Reshaping a minibinder for a staphylococcal DUF3168 protein

The target is a DUF3168 domain-containing protein from Staphylococcus pseudintermedius, and the sequence used here may be just one domain of it.

Target sequence: MLSPQLQIYNYVFKKLQGYGASVIGVKDIKRTIPYPFYMVQRSQNTKSHETLDMYSGNISLMIHLYSLADDELKHDKYLRIADKIVSSPFNLDGYQVVTLSVDFKTLIDNTTNACLLHSVLTVEFKVY

Starting binder, 63 residues: NARLERIVDRFAQLIYQGRPRAALRFIRRQLRISARRGDSPEVMHHLNRNRLYAETALPGRNQ

This is the structural model for those sequences.
């Protein structure tokens, strides 16, 4: 049985793929992937070992969305899709899960000569 | 593009070895070099995506 953290990651990764933007995983490192795209970041920092062996605990997940800065409407669309996915009920194998919060932050990324919109959804789940 | 291919191969090796901080340092250097070279937007986007990937591979903060 997979950990609830990995099950949540896999679920979100798979659901995001259904809407037309790419979701970047390790297998995509060498591929050319156009904007917009998501990346899903699971926490590596376990507050306690109970989180991984879970009976009760909180799990966080970050969804990153990157778009070219002139694609603001499309960026907003994909941001709302990600919100809907993490806010909707879903099932885990051997666990129950509830979404506690979704926080949004959008920044301008100018670290290259391309100007990007970068949104981060920080999602907190309660797992039983 | 032979240069891009070599950069991406080395970046991938660092990621596969579980060294995302080293991969991030490497790709940031390559981004600076490519910016100075005036490399095409396609090259810059690929390198930037690898930078973003390495950043997400670093340990995240959990509460």
């Amino acid at each position: 049985m997979l950990s609830p953290q990995l099950q949540i990651y896999n679920y979100v990764f798979k659901k995001l793929q259904g809407y037309g933007a790419s979701v970047i995983g390790v297998k995509d490192i060498k591929r050319t992937i156009p904007y917009p795209f998501y990346m899903v970041q699971r926490s590596q920092n376990t507050k306690s070992h109970e989180t991984l062996d879970m009976y009760s605990g909180n799990i966080s997940l970050m969804i990153h969305l990157y778009s070219l800065a002139d694609d603001e409407l499309k960026h907003d669309k994909y941001l709302r899709i990600a919100d809907k996915i993490v806010s909707s009920p879903f099932n885990l194998d051997g666990y129950q899960v509830v979404t506690l919060s979704v926080d949004f932050k959008t920044l301008i990324d100018n670290t290259t000569n391309a100007c990007l919109l970068h949104s981060v959804l920080t999602v907190e789940f309660k797992v039983y | 593009n032979a240069r891009l291919e070599r950069i991406v191969d080395r970046f991938a090796q660092l990621i596969y070895q579980g060294r995302p901080r080293a991969a991030l340092r490497f790709i940031r250097r390559q981004l600076r070099i490519s910016a100075r070279r005036g490399d095409s937007p396609e090259v810059m986007h690929h390198l930037n995506r690898n930078r973003l990937y390495a950043e997400t591979a670093l340990p995240g903060r959990n509460q």

The target's site includes a helical stretch carrying Val26 and Ile29, a loop from Lys30 to Tyr35, a sheet bearing Phe37, Met39, Gln41, His64 and Tyr66, and another loop with Thr111 and Thr112. The binder meets it mainly through helices 1 and 3.

All structures and effects on binding here are computed rather than measured, and may be mistaken. Each round mutates the template, meaning the best design so far, and is judged against it.

Problem: Round 1 puts methionine in place of Leu52, valine in place of Thr56 and aspartate in place of Asn62. Leu52 rests on the target's Met39 and Tyr66, Thr56 rests on its Met39 and His64, and Asn62 only grazes its Thr46 and Lys47. How does the design fare?

Solution: Predicted affinity is higher, and this becomes the template. Met52 adds the target's Phe37 to its partners, Val56 adds Gln41, and Asp62 makes no lasting contact. The binder's His45 also gains a hydrogen bond to the target's Ile33 backbone. Better nonpolar coverage of the sheet may explain the gain, though no single mutation can be credited.

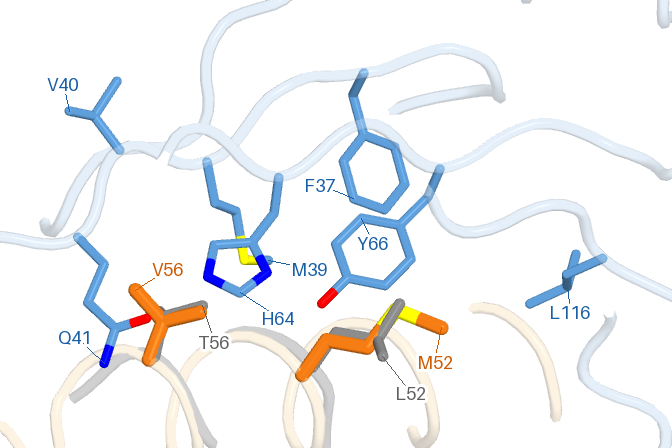
Methionine in place of Leu52 and valine in place of Thr56 near the target's Phe37, Met39, Gln41 and Tyr66, with old side chains gray, new ones orange and target residues blue. Dashes in these pictures mark polar contacts in a single prediction; the discussion ignores those that don't recur across predictions.

Problem: Round 2 tries valine in place of Ala12, glutamate in place of Tyr16 and glutamate in place of Asn50. The old residues respectively touch the target's Lys30, lie on its Val26 and brush its Ile29. What follows?

Solution: The variant is a far poorer predicted binder, with no reliable docked structure. A charge beside nonpolar Val26 or crowding at position 12 could be responsible. The template stays.

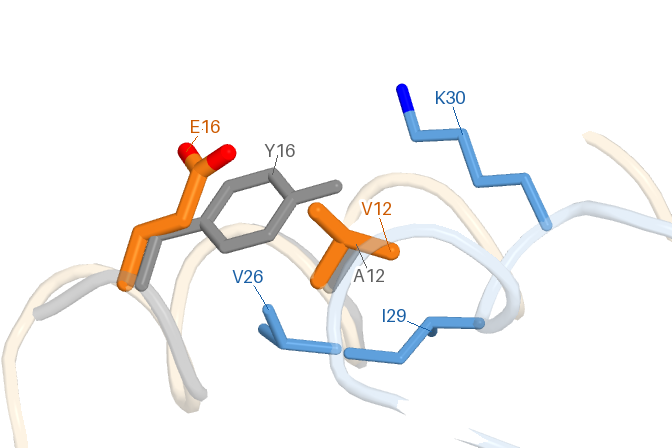
Glutamate in place of Tyr16 and valine in place of Ala12, overlaid on the template's pose near the target's Val26, Ile29 and Lys30.

Problem: Round 3 has leucine in place of Ala12, serine in place of His46 and threonine in place of Val56. Ala12 touches the target's Lys30, His46 lightly skims its residues Ile29 to Thr32, and Val56 sits on its Met39, Gln41 and His64. What is the effect?

Solution: The combination is predicted to be very harmful and is dropped. The binder cannot be placed with confidence. Threonine occupied position 56 in the starting design, so suspicion falls more on the bulkier leucine or the lost histidine.

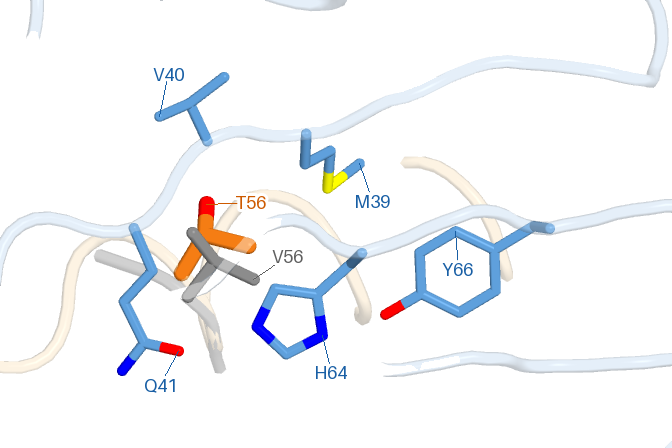
Threonine in place of Val56, overlaid on the template's pose near the target's Met39, Gln41 and His64.

Problem: Round 4 makes one mutation, glutamine in place of Val56, which lies against the target's Met39, Gln41 and His64. How does a longer, polar side chain do here?

Solution: Predicted affinity is much lower, no convincing complex emerges, and valine stays. This spot probably suits a compact side chain, and glutamine may struggle to fit or to find partners for its amide.

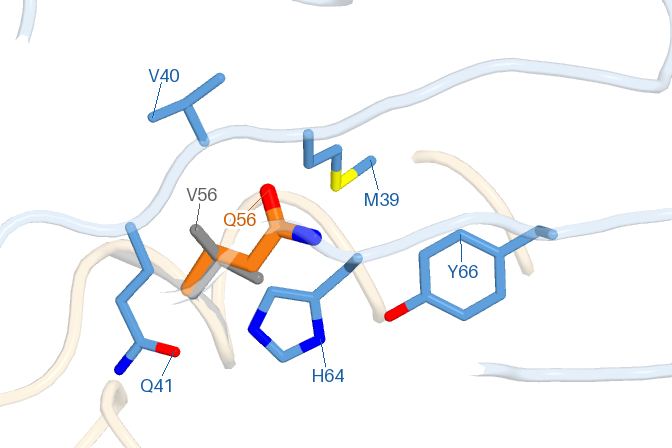
Glutamine in place of Val56, overlaid on the template's pose near the target's Met39, Gln41 and His64.

Problem: Round 5 puts valine in place of Arg49. The arginine touches the target's Ile24, Thr32, Ile33 and Phe37 and hydrogen bonds to the backbone of its Arg31 and Ile33. What does the exchange do?

Solution: It gives a far better predicted binder, which becomes the template. Val49 touches only the target's Phe37, but the binder's His46 now leans on Arg31 and hydrogen bonds to Thr32, while its Met52 reaches Tyr35. Removing a long, charged side chain likely lets the helix settle against the loop. A residue with many contacts can still be a burden.

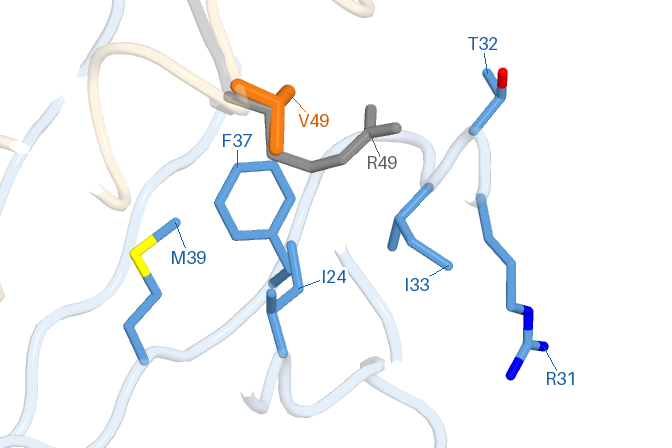
Valine in place of Arg49 near the target's Ile24, Arg31, Thr32, Ile33 and Phe37.

Problem: Round 6 tests phenylalanine in place of Tyr16, which rests on the target's Val26. Does the hydroxyl matter?

Solution: Its removal is predicted to be harmless but no real help, so the template stands. Phe16 still lies on Val26, suggesting that the ring supplies the contact.

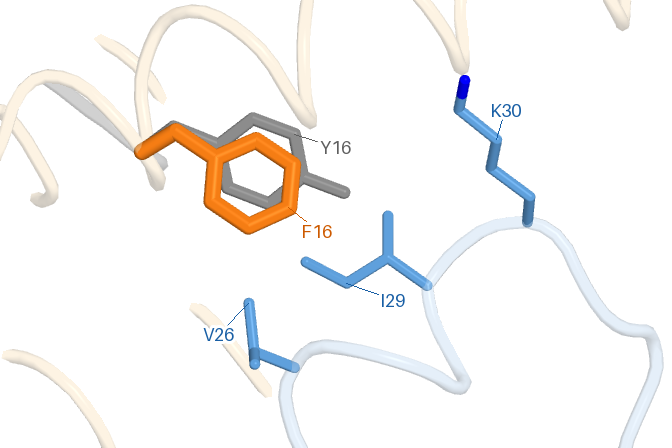
Phenylalanine in place of Tyr16 near the target's Val26, Ile29 and Lys30.

Problem: Round 7 combines valine in place of Met52 with tryptophan in place of Arg61. Met52 contacts the target's Tyr35 and Tyr66, while Arg61 hardly reaches its Ser43. Which way does the prediction move?

Solution: Predicted affinity is much lower, and neither mutation is kept. Val52 touches the target's Phe37 and Tyr66, and Trp61 spreads over its Met62, His64, His118 and Val120. However, the binder's His46 loses its hydrogen bond to the Ile29 backbone, Tyr53 leaves Gly25, and Val56 leaves Gln41. The new contacts may come at the cost of shifting helix 3.

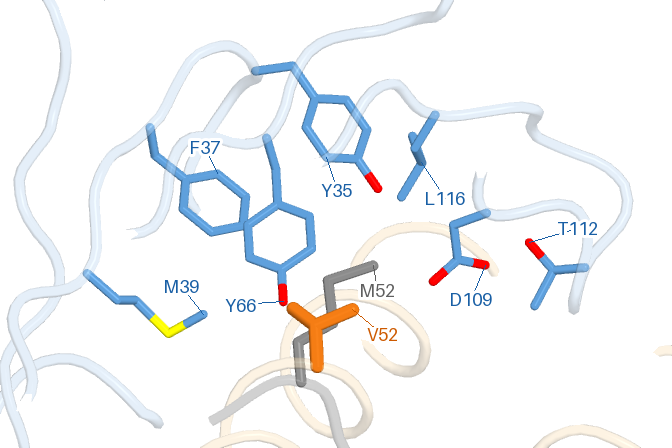
Valine in place of Met52 near the target's Tyr35, Phe37 and Tyr66.

Problem: Round 8 brings alanine in place of Asp9, phenylalanine in place of Val49 and threonine in place of Val56. Asp9 forms a salt bridge with the target's Lys30, Val49 touches its Phe37, and Val56 sits on its Met39, Gln41 and His64, with a backbone hydrogen bond to Gln41. What happens?

Solution: This is a much poorer predicted binder, and the template stays. Ala9 loses Lys30, while Thr56 keeps the same neighbours. Phe49 fills much of the space arginine once held, and the binder's His45 and His46 lose hydrogen bonds to the target's Ile33 and Thr32. Bulk at 49 may again obstruct the loop, though the other mutations could contribute.

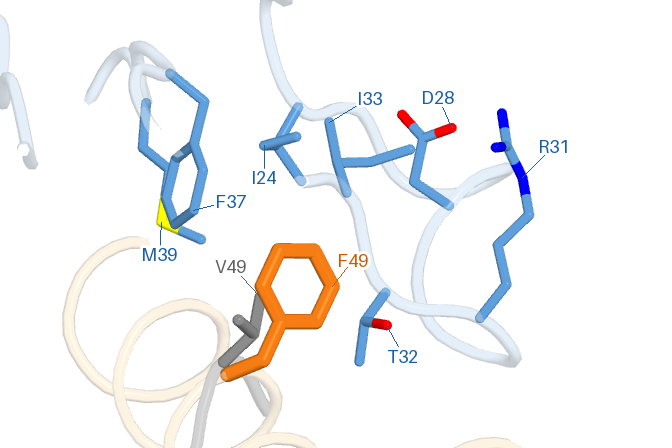
Phenylalanine in place of Val49 near the target's Ile24, Arg31, Thr32, Ile33 and Phe37.

Problem: Round 9 puts leucine in place of Met52, which touches the target's Tyr35 and Tyr66. What does restoring the original residue do?

Solution: Predicted affinity is about the same, and methionine remains. Leu52 keeps the contact with Tyr66. This hints that methionine was not the main source of the gain in round 1.

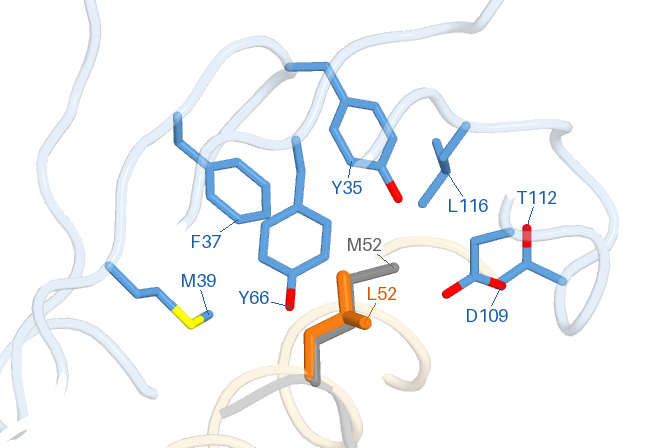
Leucine in place of Met52 near the target's Tyr35, Phe37 and Tyr66.

Problem: Round 10 uses glutamate in place of Val49, tyrosine in place of Arg51 and glutamate in place of Met52. The old residues respectively touch the target's Phe37, hydrogen bond to its Thr111, and rest on its Tyr35 and Tyr66. How does this set perform?

Solution: It is predicted to be very harmful, yields no trustworthy pose and is discarded. Burying a charge at 49 beside Phe37 is a plausible cost, as is losing the bond to Thr111, but the three effects cannot be separated.

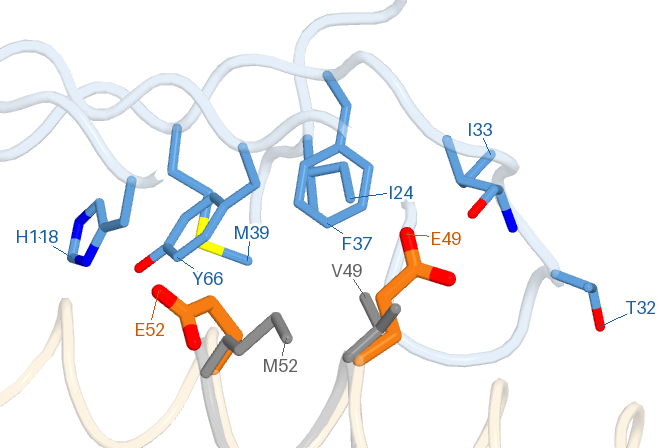
Glutamate in place of both Met52 and Val49, overlaid on the template's pose near the target's Ile33, Phe37, Met39 and Tyr66.

Problem: Round 11 tries asparagine in place of Asp9, the salt bridge partner of the target's Lys30. Is the charge needed?

Solution: The mutation is predicted to be neutral, and the template is unchanged. Asn9 hydrogen bonds to Lys30, so an uncharged polar partner appears sufficient.

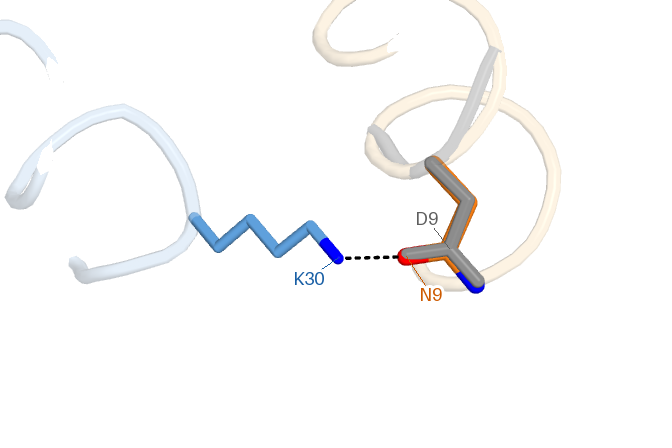
Asparagine in place of Asp9 beside the target's Lys30.

Problem: Round 12 places tyrosine in place of Val8, valine in place of Tyr53 and tyrosine in place of Arg61. Val8 touches the target's Lys30, Tyr53 lies across its Gly25, Val26, Ile29 and Met39, and Arg61 grazes its Ser43. What results?

Solution: Predicted affinity is far lower, the docking is uncertain, and the template stays. Valine probably cannot span the target's helix and sheet as Tyr53 does, although either added ring might also interfere.

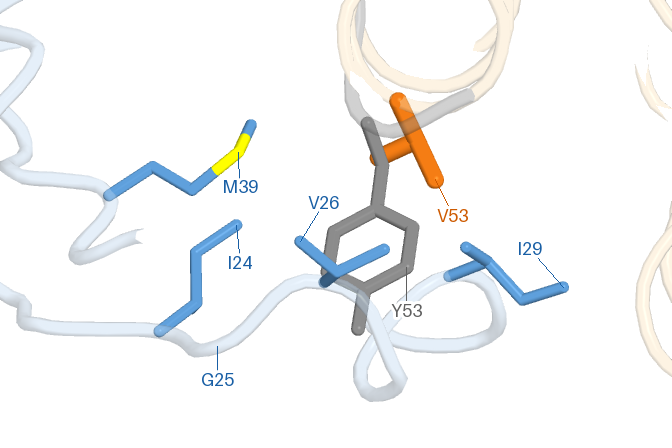
Valine in place of Tyr53 near the target's Gly25, Val26, Ile29 and Met39.

Problem: Round 13 has valine in place of Ala12, histidine in place of Asn50 and valine in place of Pro59. Ala12 touches the target's Lys30, Asn50 brushes its Ile29, and Pro59 has no stable partner. How does the variant compare?

Solution: It is a much poorer predicted binder and is set aside. Val12 touches the target's Ile29 and Lys30, and Val59 touches its Gln41. His50 hydrogen bonds to the Ile29 backbone, while the binder's His46 loses that bond and its contact with Lys30. His50 may displace it, or the larger residue at 12 may crowd the same region.

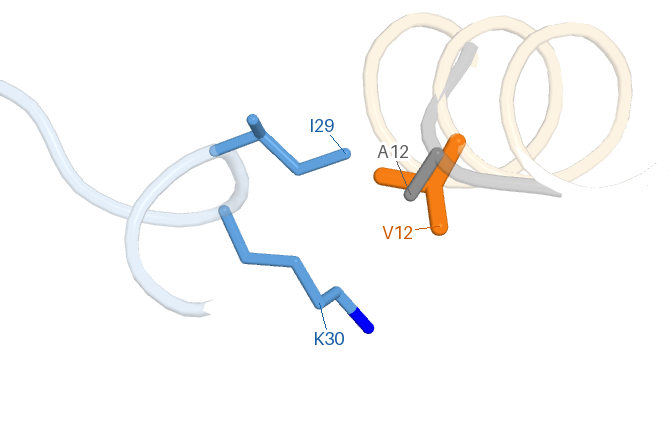
Valine in place of Ala12 near the target's Ile29 and Lys30.

Problem: Round 14 tests glutamate in place of Asp9, phenylalanine in place of His45 and lysine in place of Arg61. Asp9 pairs with the target's Lys30, His45 rests on its Tyr35 and hydrogen bonds to its Ile33 backbone, and Arg61 skims its Ser43. What is the outcome?

Solution: Together they are predicted to be very harmful, leaving no dependable model of the complex, so the template holds. Two mutations preserve charge, which makes phenylalanine the likeliest cause, since its ring cannot form histidine's hydrogen bond.

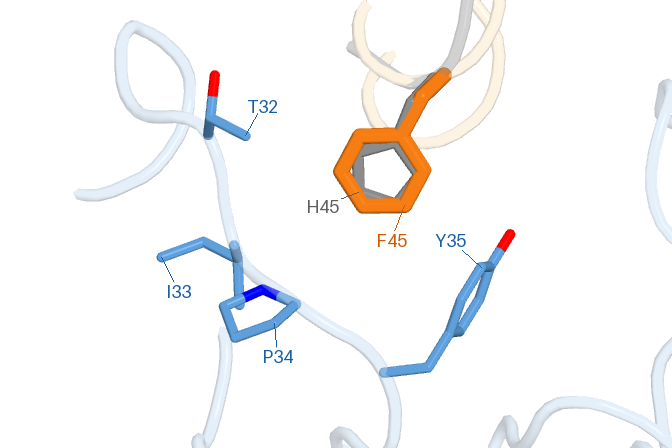
Phenylalanine in place of His45 near the target's Thr32, Ile33, Pro34 and Tyr35.

Problem: Round 15 puts glutamine in place of Ala57 and tryptophan in place of Pro59. Neither old residue makes lasting contact with the target. Do these positions matter?

Solution: The pair is predicted to be helpful and enters the template. Gln57 only brushes the target's Val40 and Gln41. Trp59 covers its Met62, His64, Leu107, His118 and Val120 and makes a backbone hydrogen bond to Gln41. Tryptophan probably contributes more, though it is not tested alone. It reaches much the same patch as Trp61 in round 7, apparently without unseating helix 3.

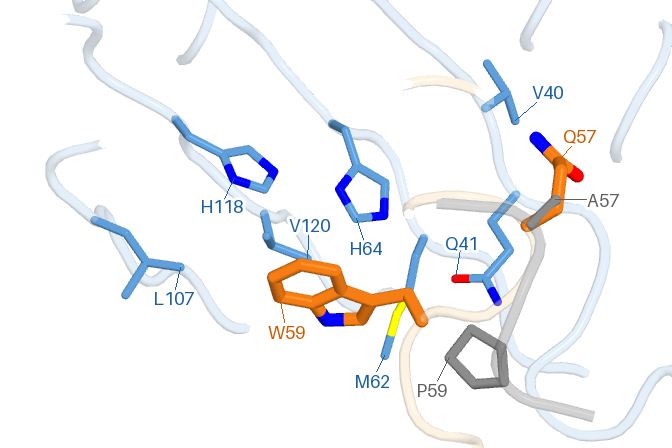
Tryptophan in place of Pro59 and glutamine in place of Ala57, with the old binder overlaid on the new pose, near the target's Gln41, Met62, His64, His118 and Val120.

Problem: Round 16 tries aspartate in place of Met52, which now rests on the target's Met39 and Tyr66. What does a negative charge do here?

Solution: Predicted affinity is essentially unchanged, and methionine stays. Asp52 touches the target's Phe37 and Tyr66 and hydrogen bonds to its Tyr35, which may offset sitting near the like charge of its Asp109. Position 52 evidently need not be nonpolar.

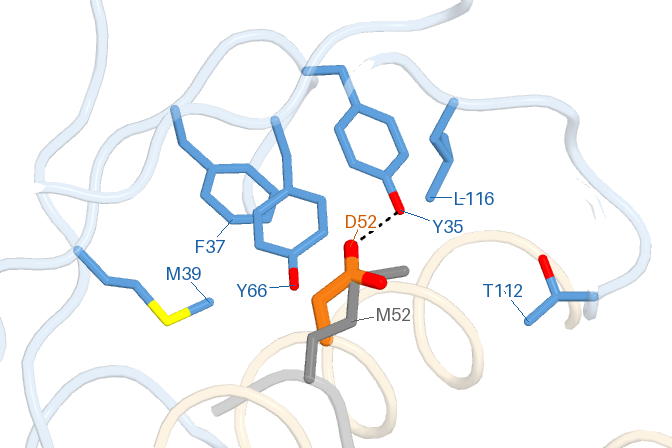
Aspartate in place of Met52 near the target's Tyr35, Phe37, Met39 and Tyr66.

The best design overall comes from round 15. It carries Val49, Met52, Val56, Gln57, Trp59 and Asp62, has a confidently modelled interface, and is a far better predicted binder than the start.

Final sequence: NARLERIVDRFAQLIYQGRPRAALRFIRRQLRISARRGDSPEVMHHLNVNRMYAEVQLWGRDQ

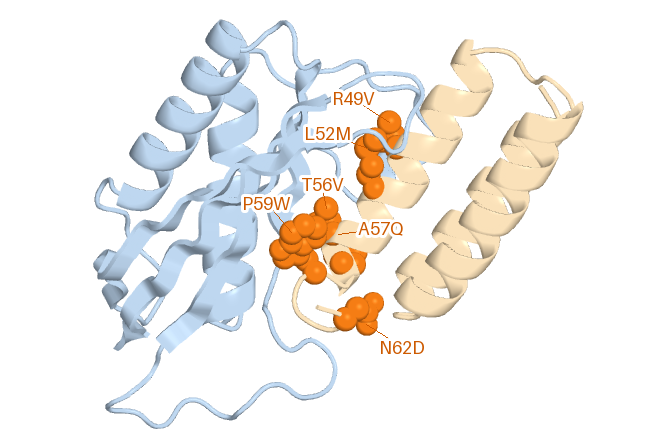
The whole final complex, with the target pale blue, the binder pale orange and side chains that differ from the start as orange spheres.

For this target, the predictions favor a binder whose helix 3 lies close against the sheet and neighbouring loop. The clearest preferences are a small nonpolar residue at 49, facing the target's Phe37, and a compact one at 56, over its Met39 and His64. Less directly, they support tyrosine at 53 between the target's helix and sheet, histidines at 45 and 46 to hydrogen bond with its Ile29 to Ile33 stretch, and tryptophan at 59 on the patch around its Met62 and Val120.

Helix 1 covers the target's Ile29 with nonpolar side chains and offers its Lys30 either aspartate or asparagine at 9. Position 16 accepts tyrosine or phenylalanine, and position 52 tolerates methionine, leucine or aspartate. The predictions argue against arginine at 49 and glutamine at 56. On the weaker evidence of combined mutations, they also discourage other bulky or charged residues at 49, larger side chains at 12, and new contacts that dislodge the binder's histidines from the target's loop.